Client: The target is a bacterial DUF2200 domain-containing protein: MNVFEMPTSKVLPLLKAKALKKGRTQDEFHAVVSWLTGYGAEDIEAMMDEDVPYGDFFRNAPCLNPNRALITGKVCGVAVESIEDPLMRELRYLDKLVDELAKGRPLEKICRA

The starting antibody Fv, numbered sequentially along each chain, is: VH: QVQLQESGPGLVKPSETLSLTCTVSGFSVSDHNLHWVRQAPGKGLEWLGVIFQAGRTVYNTPFTSRLTISVDTSKNQFSLKLSSVTAADTAVYYCARTLAFVFEHWGQGTLVTVSS VL: EIVLTQSPDFQSVTPKEKVTITCRASQSSNNLIHWYQQKPDQSPKLLIKHNSQSVSGIPSRFSGSGSGTDFTLTINSLEAEDAATYYCQQVDNGVYTFGQGTKLEIK

Backbone model:
Amino acid sequence: MNVFEMPTSKVLPLLKAKALKKGRTQDEFHAVVSWLTGYGAEDIEAMMDEDVPYGDFFRNAPCLNPNRALITGKVCGVAVESIEDPLMRELRYLDKLVDELAKGRPLEKICRA
Amino acid sequence: QVQLQESGPGLVKPSETLSLTCTVSGFSVSDHNLHWVRQAPGKGLEWLGVIFQAGRTVYNTPFTSRLTISVDTSKNQFSLKLSSVTAADTAVYYCARTLAFVFEHWGQGTLVTVSS
Amino acid sequence: EIVLTQSPDFQSVTPKEKVTITCRASQSSNNLIHWYQQKPDQSPKLLIKHNSQSVSGIPSRFSGSGSGTDFTLTINSLEAEDAATYYCQQVDNGVYTFGQGTKLEIK
């Protein structure tokens, strides 16, 4: 099963746990996800319990932030700016931002202006 | 408890602007995706548009030139303005919110009639 | 834009019968279909979400199925209170779409 077909309820909580394990707050996680996707905090938490395919979480995001194009650097050994498949790139943007959150980067630097 | 309530004039003259307000309680307008949906008499549901966090909007294509959805955070309200109305705009107008792509809460609806 | 076409537009039904309503999407990609019931002079009520997921407080006689382009709402043993209009709905690229509706009336 490719990552786009995995339930959002099996992926998104792992990303949240990664941030919380490093001492970040639920509010900070929500802020990062909201900045990228436009989902509100209650919508993000509702998605934690949904078997919606993870690809659809990105395809149907309310408002993908145009400044996400400013996200650069590696996650899982791959530079996010080098990813050609648009849906995979959206998914890896979130991976990159959560990685930055877990590494202690200030929220105002994570949410590119 | 979550509640949405539409308000506004029930009668609007052709060529004028239809203006409605949705007052919400039990949640903040700034934290949710908020929609207008209408239903002409005897017809089906027609999605008009959504306003997201930070005020961004997406409108159904036929309405992009006539529709404005806006939010007033201080009053916990969001609104619809539809310009240049005709008899075809006569409908029950609903405000609603979505969670995980589904409309789980709706207002009671308000009938707006466009007539001379 | 994805168009949702329901079938039939209208059906006269008998209590205790199994009733099936269909919703066809114009494109076969990642459609998640949600179903609503609307009684006269009432707001729509959510019945089924994400093709087949049950909703708290909805009778178990309502079920959903399907994938790709073809989806169904099933009322396994119709009750008189189920006379209503039924709508399917989806979202694609941030645009929300409803089917045209299926009206069920009791014979």
């Amino acid at each position: 099963m490719n990552v786009f077909e995995m339930p959002t309820s099996k992926v998104l909580p792992l990303l949240k746990a990664k941030a919380l394990k490093k001492g970040r707050t639920q509010d900070e996680f929500h802020a990062v996800v909201s900045w990228l996707t436009g989902y509100g905090a209650e919508d993000i938490e509702a998605m934690m319990d949904e078997d919606v395919p993870y690809g659809d979480f990105f395809r149907n995001a309310p408002c993908l932030n145009p400044n996400r194009a400013l996200i650069t650097g590696k996650v899982c050994g791959v530079a996010v700016e080098s990813i050609e498949d648009p849906l995979m790139r959206e998914l890896r943007y979130l991976d990159k931002l959560v990685d930055e959150l877990a590494k202690g980067r200030p929220l105002e630097k994570i949410c590119r202006a | 408890q979550v509640q949405l309530q539409e308000s506004g004039p029930g009668l609007v003259k052709p060529s004028e602007t239809l203006s409605l307000t949705c007052t919400v309680s039990g949640f903040s307008v700034s934290d949710h995706n908020l929609h207008w949906v209408r239903q002409a008499p005897g017809k089906g549901l027609e999605w008009l548009g959504v306003i997201f966090q930070a005020g961004r909007t997406v409108y159904n294509t036929p309405f992009t030139s006539r529709l404005t959805i806006s939010v007033d955070t201080s009053k916990n309200q969001f609104s619809l303005k539809l310009s240049s109305v005709t008899a075809a705009d006569t409908a029950v107008y609903y405000c609603a919110r979505t969670l995980a792509f589904v409309f789980e809460h709706w207002g009671q609806g308000t009938l707006v009639t466009v007539s001379s | 834009e994805i168009v949702l076409t329901q079938s039939p537009d209208f059906q006269s039904v008998t209590p205790k019968e199994k009733v099936t309503i269909t919703c066809r999407a114009s494109q076969s990609s990642n459609n998640l279909i949600h179903w609503y019931q609307q009684k006269p002079d009432q707001s729509p009520k959510l019945l089924i979400k994400h093709n087949s997921q049950s909703v708290s407080g909805i009778p178990s006689r309502f079920s959903g199925s399907g994938s790709g382009t073809d989806f169904t709402l099933t009322i396994n043993s119709l009750e008189a209170e189920d006379a209503a209009t039924y709508y399917c709905q989806q979202v694609d690229n941030g645009v929300y779409t409803f089917g045209q509706g299926t009206k069920l009336e009791i014979k």

Consultant: Every structure and outcome here is a computational prediction, judged at the binding interface, and none is a measurement.

Client: The first candidate has heavy-chain Phe52→Pro in CDR-H2 and Leu99→Ile in CDR-H3. The phenylalanine rests on target Pro62 and Cys63, the leucine on target Glu42, Asp43 and Ala46. What happens?

Consultant: Computed binding goes down sharply. Both new residues only graze the target. Proline may distort its loop, and isoleucine's earlier branching may fit poorly, but their effects can't be separated.

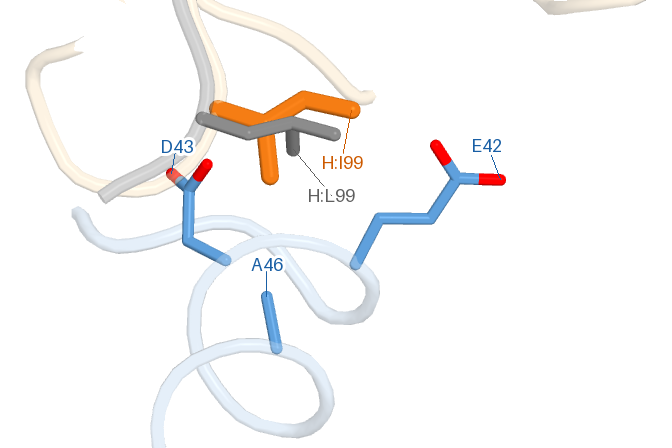
Heavy-chain Leu99→Ile beside target Glu42, Asp43 and Ala46, with the old side chain gray, the new orange and the target blue. The close-ups each come from a single predicted structure, whose polar contacts are dashed; the discussion ignores those that don't recur across predictions.

Client: Next are heavy-chain Asn33→His and Val58→Phe, with light-chain Asn30→Gly. In CDR-H1, Asn33 lies against target Pro62; Val58 has no stable contact, and Asn30 brushes target Asp56 and Arg59.

Consultant: The calculation disfavors them. Histidine adds contact with target Tyr39 and a hydrogen bond to Asp43, but heavy-chain Asp31 now sits near target Glu42, a like charge. The contacts don't clearly explain the loss.

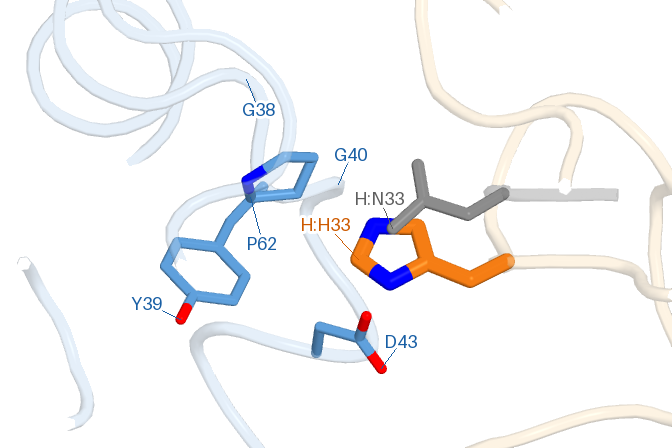
Heavy-chain Asn33→His among target Tyr39, Asp43 and Pro62.

Client: What about heavy-chain Phe101→Pro with light-chain Asp92→Glu? The CDR-H3 ring touches target Tyr39, Met47, Val52 and Asn60, while the aspartate just reaches Asn60.

Consultant: That is expected to hurt badly. The binder shifts, and proline keeps only target Asn60. Losing the ring's largely hydrophobic contacts is a likely cause.

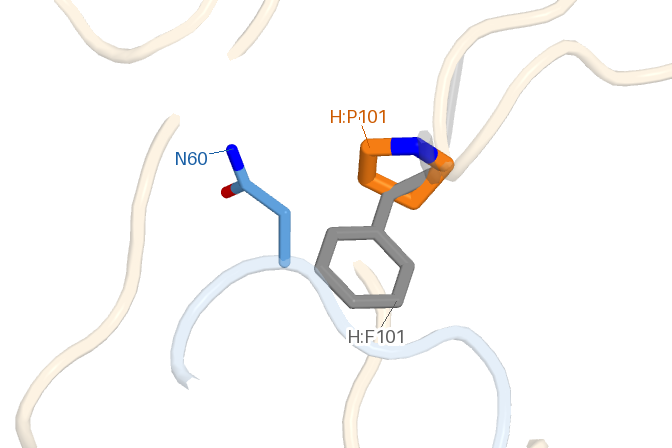
Heavy-chain Phe101→Pro near target Asn60, with the old binder overlaid on the new pose.

Client: Suppose that ring changes by heavy-chain Phe101→Met, alongside heavy-chain Asp31→Arg and light-chain Gly94→Tyr. The aspartate skims target Gly40 and Ala41, and the glycine skims target Asn60.

Consultant: Computed binding falls steeply. No reliable pose emerges, so there are no contacts to show which replacement is responsible.

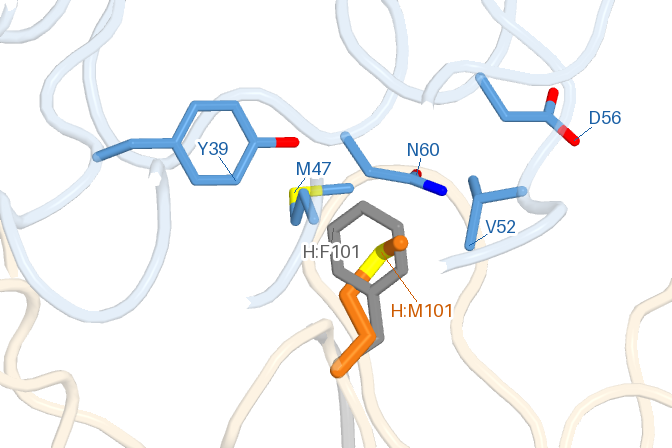
Heavy-chain Phe101→Met with target Tyr39, Met47, Val52 and Asn60.

Client: And heavy-chain Arg56→Met with light-chain Lys49→Thr and Asp92→Thr? Arg56 meets target Cys63, framework Lys49 forms a salt bridge with target Glu50, and Asp92 grazes target Asn60.

Consultant: This is strongly disfavored, leaving the starting design as the running best. The binder can't be placed confidently. Threonine cannot supply lysine's positive charge, so the missing salt bridge may contribute.

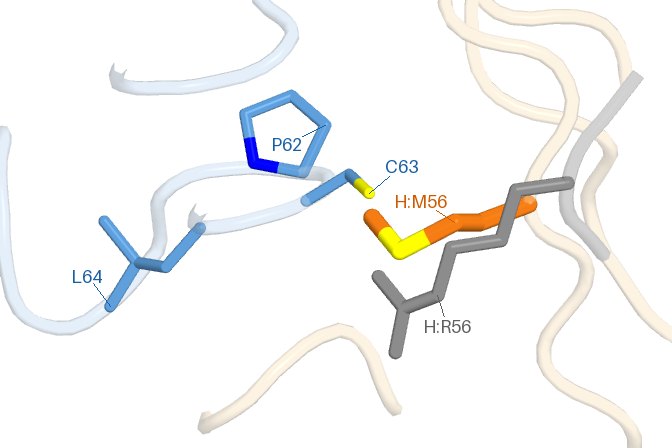
Heavy-chain Arg56→Met, overlaid on the earlier pose, near target Pro62, Cys63 and Leu64.

Client: Now heavy-chain Phe101→Met comes with light-chain Val91→Ile in CDR-L3. Both old residues touch target Asn60, and the ring also covers target Tyr39, Met47 and Val52.

Consultant: Computed binding goes up, and both replacements enter the running best. Methionine keeps the ring's partners except target Val52, while isoleucine touches only lightly. Heavy-chain Asn33 gains a hydrogen bond to the backbone of target Gly38. A flexible hydrophobic side chain may let the loops settle differently, and methionine's earlier result probably reflects the replacements accompanying it.

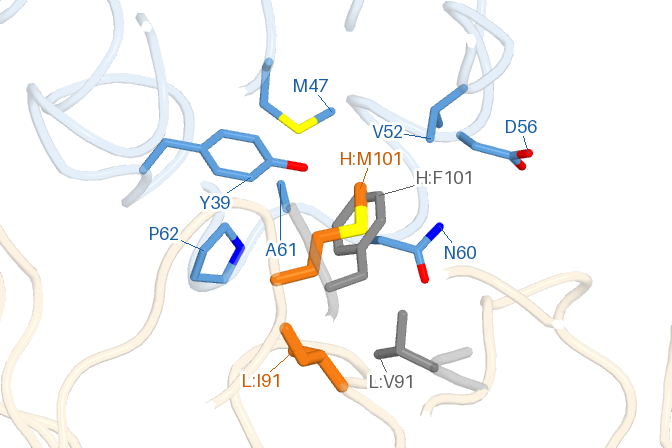
Heavy-chain Phe101→Met and light-chain Val91→Ile around target Tyr39, Met47, Asn60 and Pro62.

Client: From there, take heavy-chain Asn33→Leu with light-chain Ile91→Gln and Tyr96→Asp. Asn33 makes that backbone bond, Ile91 skims target Asn60 through Pro62, and Tyr96 brushes target Pro62.

Consultant: The calculation heavily disfavors this candidate. Leucine touches target Pro62, but its side chain cannot hydrogen-bond, and heavy-chain Gln53 loses target Gly40 and Ala41. Loosening this stretch may explain the drop, though the new aspartate could matter too.

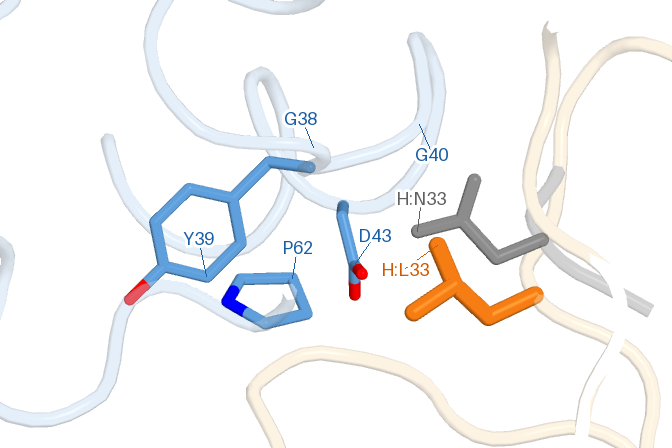
Heavy-chain Asn33→Leu beside target Gly38, Asp43 and Pro62.

Client: How about heavy-chain Arg56→Leu with light-chain Leu32→Ile and Ile91→Tyr? Arg56 now touches target Asn65. Leu32, in CDR-L1, contacts target Val52, Asp56 and Asn60, and Ile91 lies loosely beside target Asn60.

Consultant: Computed binding drops a long way, with no dependable pose. Tyrosine might crowd the interface, or either other replacement might remove useful contacts.

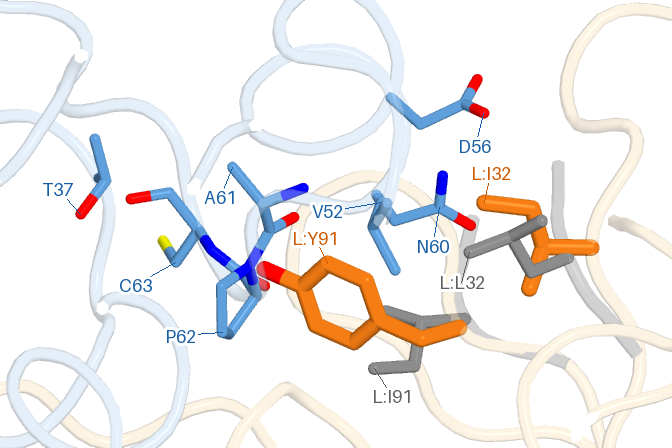
Light-chain Leu32→Ile and Ile91→Tyr, overlaid on the earlier pose, near target Val52, Asp56 and Asn60.

Client: Another candidate pairs heavy-chain Phe52→Asn with light-chain Asn31→Thr. The ring sits against target Gly38, Pro62 and Cys63, and the old asparagine against target Asn60.

Consultant: The pair is favored and joins the running best. Neither new residue makes much contact, but heavy-chain Asn33 now meets target Pro62, and heavy-chain Arg56 hydrogen-bonds to the backbone of target Cys63. Removing the ring may give these neighbors room, without the backbone restriction that proline imposes there.

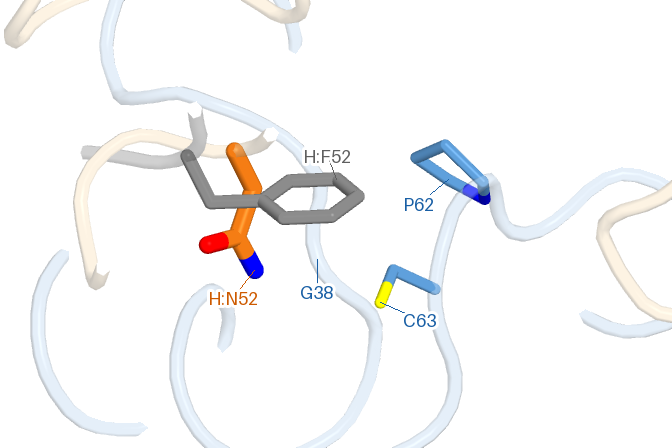
Heavy-chain Phe52→Asn beside target Gly38, Pro62 and Cys63.

Client: What of light-chain Asn30→Gly and Gly94→Tyr? Their contacts are faint, the first with target Asp56 and Arg59, the second with target Ala61 and Pro62.

Consultant: They are expected to hurt considerably. Glycine has no stable contact, tyrosine still only grazes the target, and heavy-chain Asn33 loses a hydrogen bond to target Asp43. Adding or removing glycine changes backbone freedom, so altered loop shapes are plausible.

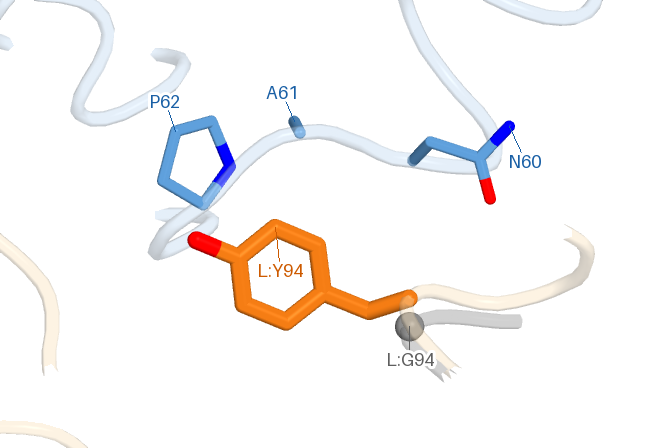
Light-chain Gly94→Tyr near target Asn60, Ala61 and Pro62, with the old binder overlaid on the new pose.

Client: Consider heavy-chain Met101→Trp with light-chain Asn30→Glu. Methionine rests on target Met47 and Asn60, and the asparagine brushes target Asp56 and Arg59.

Consultant: Computed binding goes down. Tryptophan hydrogen-bonds to target Tyr39 and the Asn60 backbone, and glutamate forms a salt bridge with target Arg59. However, heavy-chain Asn33 loses its bond to target Asp43, and heavy-chain Leu99 leaves target Glu42. The bulky ring may gain its contacts at its neighbors' expense.

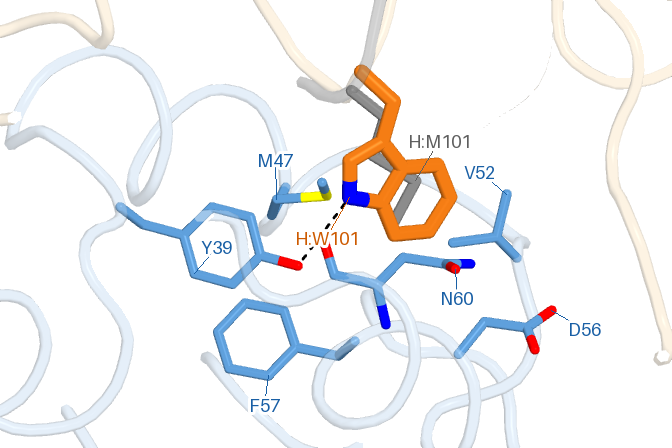
Heavy-chain Met101→Trp among target Tyr39, Met47, Val52 and Asn60.

Client: And light-chain Ser29→Thr with Leu32→Asp? Serine just reaches target Arg59, while leucine lies on target Val52 and Asp56.

Consultant: The calculation strongly disfavors them and gives no trustworthy pose. Aspartate would put negative charge beside a hydrophobic valine and another aspartate, a likely mismatch.

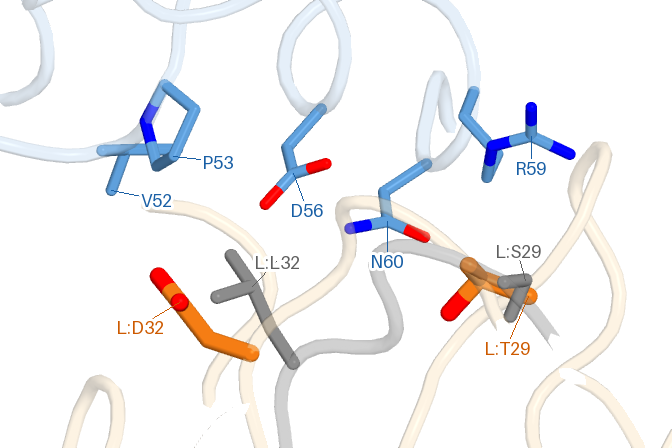
Light-chain Leu32→Asp and Ser29→Thr with target Val52, Asp56 and Arg59.

Client: Next, heavy-chain Asn33→His joins light-chain Gly94→Tyr and Val95→Gln. Asn33 bonds to target Asp43 and the Gly38 backbone and touches Pro62. Gly94 skims target Ala61 and Pro62; Val95 has no lasting contact.

Consultant: There is a large fall in computed binding. Histidine keeps the target Gly38 bond but not the Asp43 bond. Tyrosine meets target Pro62, while heavy-chain Arg56 loses its bond to target Cys63. The lost hydrogen bonds probably outweigh the added packing.

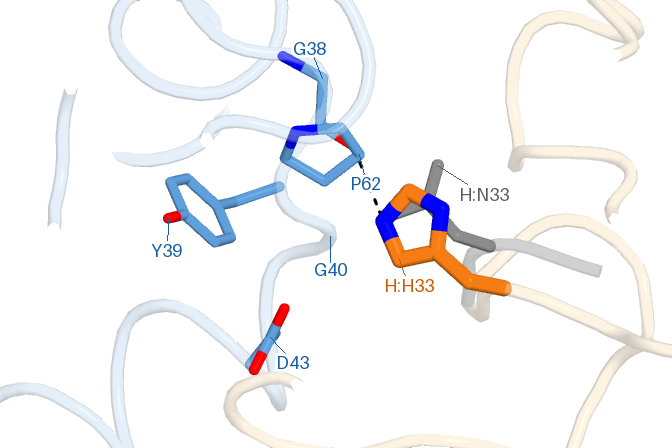
Heavy-chain Asn33→His near target Gly38, Asp43 and Pro62.

Client: What happens with heavy-chain Met101→Ile and light-chain Ile91→Lys? Both old residues touch target Asn60, and methionine also touches target Met47.

Consultant: Computed binding is essentially unchanged, so the running best stays. Isoleucine preserves methionine's contacts, and lysine hydrogen-bonds to the backbones of target Arg59 and Ala61. The cost of stripping water from its charge may cancel that gain.

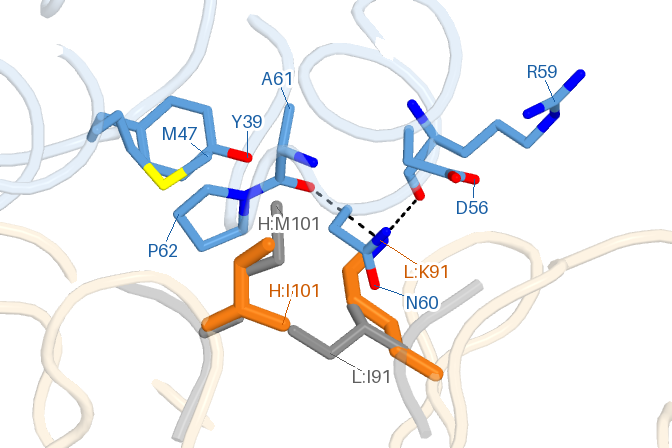
Heavy-chain Met101→Ile and light-chain Ile91→Lys around target Met47, Arg59, Asn60 and Ala61.

Client: Now heavy-chain Asp31→Arg and Val58→Phe come with light-chain Tyr96→Phe. Asp31 sits near target Glu42, Val58 touches target Cys63, and Tyr96 grazes target Pro62.

Consultant: These are expected to help, and all three carry into the running best. Arginine forms a salt bridge with target Glu42, although heavy-chain His32 loses its hydrogen bond there. Light-chain Phe96 settles onto target Pro62, while heavy-chain Phe58 makes only slight contact. Turning repulsion into attraction is a plausible reason, but no candidate isolates it, and the same arginine appears in an earlier disfavored combination.

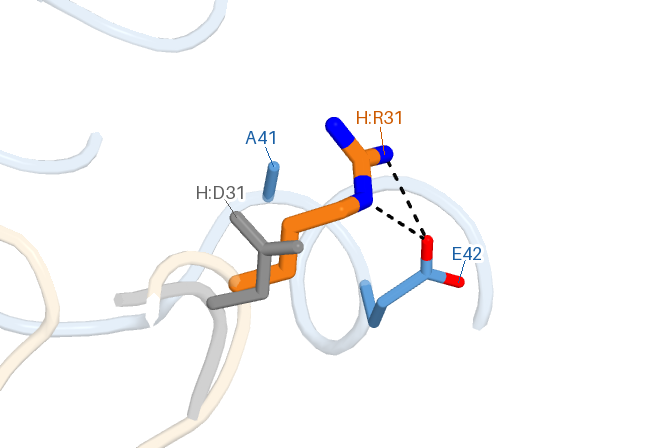
Heavy-chain Asp31→Arg beside target Ala41 and Glu42.

Client: How do heavy-chain Asn33→His and Gln53→Leu fare? Asn33 bonds to target Gly38 and Asp43. Gln53, in CDR-H2, lies on target Gly40 and bonds to the Ala41 backbone.

Consultant: Computed binding goes far down. Histidine retains the target Asp43 bond and leucine still touches Gly40, but both backbone bonds disappear, as does one from heavy-chain Arg56 to target Trp35. This exposed backbone seems to need well-placed polar partners.

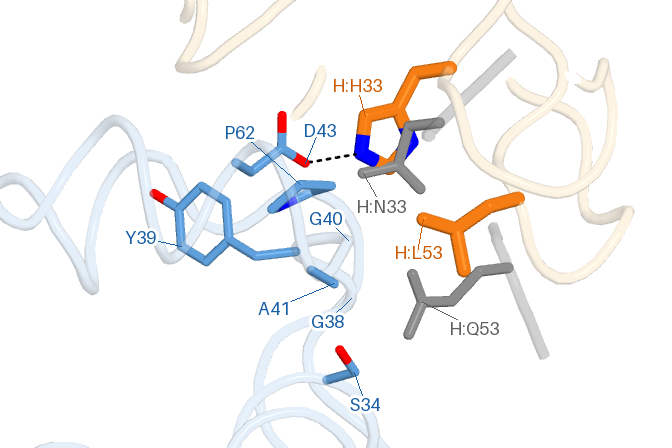
Heavy-chain Asn33→His and Gln53→Leu near target Gly38, Gly40, Ala41 and Asp43.

Client: And if heavy-chain Asn33→His and Gln53→Leu come with light-chain Gly94→Tyr, where glycine lightly touches target Ala61 and Pro62?

Consultant: That is also heavily disfavored. The binder moves, and tyrosine bonds to the backbones of target Gly38 and Pro62. Histidine keeps both of asparagine's bonds, so losing them can't explain every histidine result. Here the cost may lie in the missing target Ala41 bond and in heavy-chain Arg56 releasing target Trp35 and Cys63.

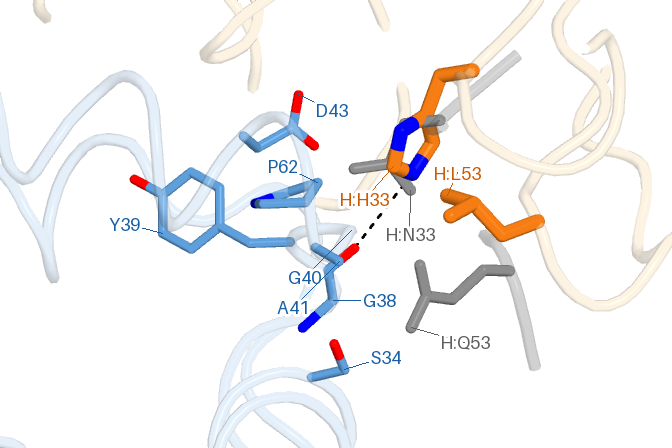
Heavy-chain Asn33→His and Gln53→Leu with target Gly38, Tyr39, Gly40 and Asp43.

Client: What about heavy-chain Leu99→Tyr and light-chain Asn30→Tyr? Leucine rests on target Glu42 and Ala46, and the asparagine now hydrogen-bonds to target Asn60.

Consultant: They are expected to hurt. The heavy-chain tyrosine keeps leucine's partners, and the light-chain one reaches target Phe4, Glu5, Asp56 and Arg59. Yet the Asn60 bond goes, heavy-chain Asn33 loses its bond to target Asp43, and heavy-chain Ala100 leaves target Met47. Gains at the edge apparently don't repay losses at the center.

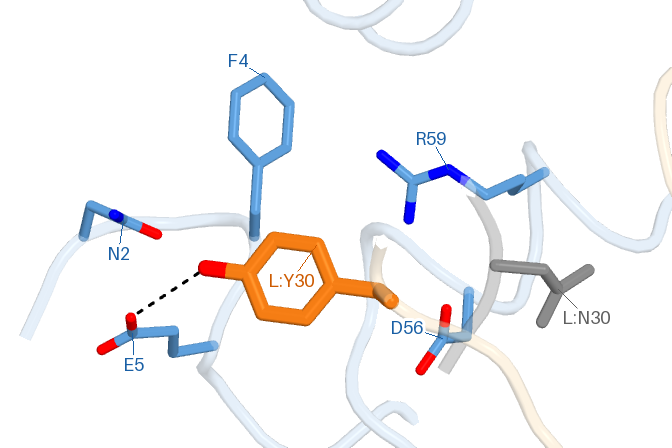
Light-chain Asn30→Tyr near target Phe4, Glu5, Asp56 and Arg59, with the old binder overlaid on the new pose.

Client: Which design is best overall?

Consultant: It carries heavy-chain Asp31→Arg, Phe52→Asn, Val58→Phe and Phe101→Met, with light-chain Asn31→Thr, Val91→Ile and Tyr96→Phe. Its computed binding is far above the starting design's, and its interface is confidently predicted. Its sequence is: VH: QVQLQESGPGLVKPSETLSLTCTVSGFSVSRHNLHWVRQAPGKGLEWLGVINQAGRTFYNTPFTSRLTISVDTSKNQFSLKLSSVTAADTAVYYCARTLAMVFEHWGQGTLVTVSS VL: EIVLTQSPDFQSVTPKEKVTITCRASQSSNTLIHWYQQKPDQSPKLLIKHNSQSVSGIPSRFSGSGSGTDFTLTINSLEAEDAATYYCQQIDNGVFTFGQGTKLEIK

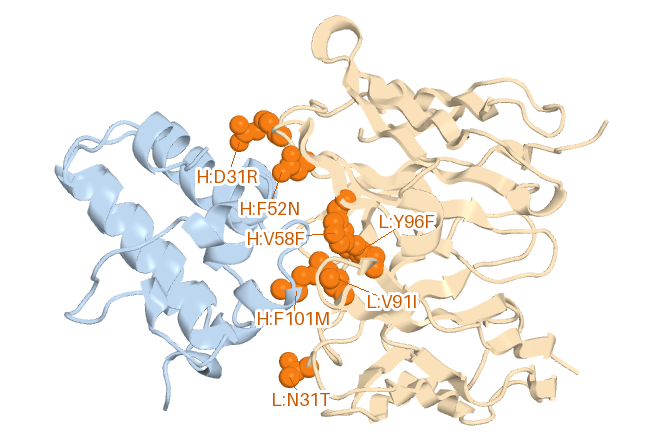
The whole final complex, with the target pale blue, the binder pale orange and side chains that differ from the start as orange spheres.

Client: So what does this target want from a binder?

Consultant: The predictions favor positive charges facing its glutamates: heavy-chain Arg31 at target Glu42 and light-chain Lys49 at target Glu50. They also favor polar partners for its backbone: heavy-chain Asn33 at target Gly38, with a further bond to Asp43, heavy-chain Gln53 at target Ala41, and heavy-chain Arg56 at target Trp35 and Cys63. A smaller residue at heavy-chain 52 may make room for these. Light-chain Asn30 and Thr31 add hydrogen bonds to target Asn60 and Asp56.

For packing, they favor mostly medium-sized hydrophobic side chains: heavy-chain Leu99 on target Ala46, heavy-chain Met101 on target Met47, and light-chain Leu32, Ile91 and Phe96 on target Val52, Asn60 and Pro62 respectively.

They disfavor candidates with proline at heavy-chain 52 or 101, histidine or leucine at heavy-chain 33, aspartate at light-chain 32, or tyrosine at light-chain 94, though each appears only alongside other replacements. Above all, they favor keeping the existing hydrogen bonds over adding bulky side chains for extra contact.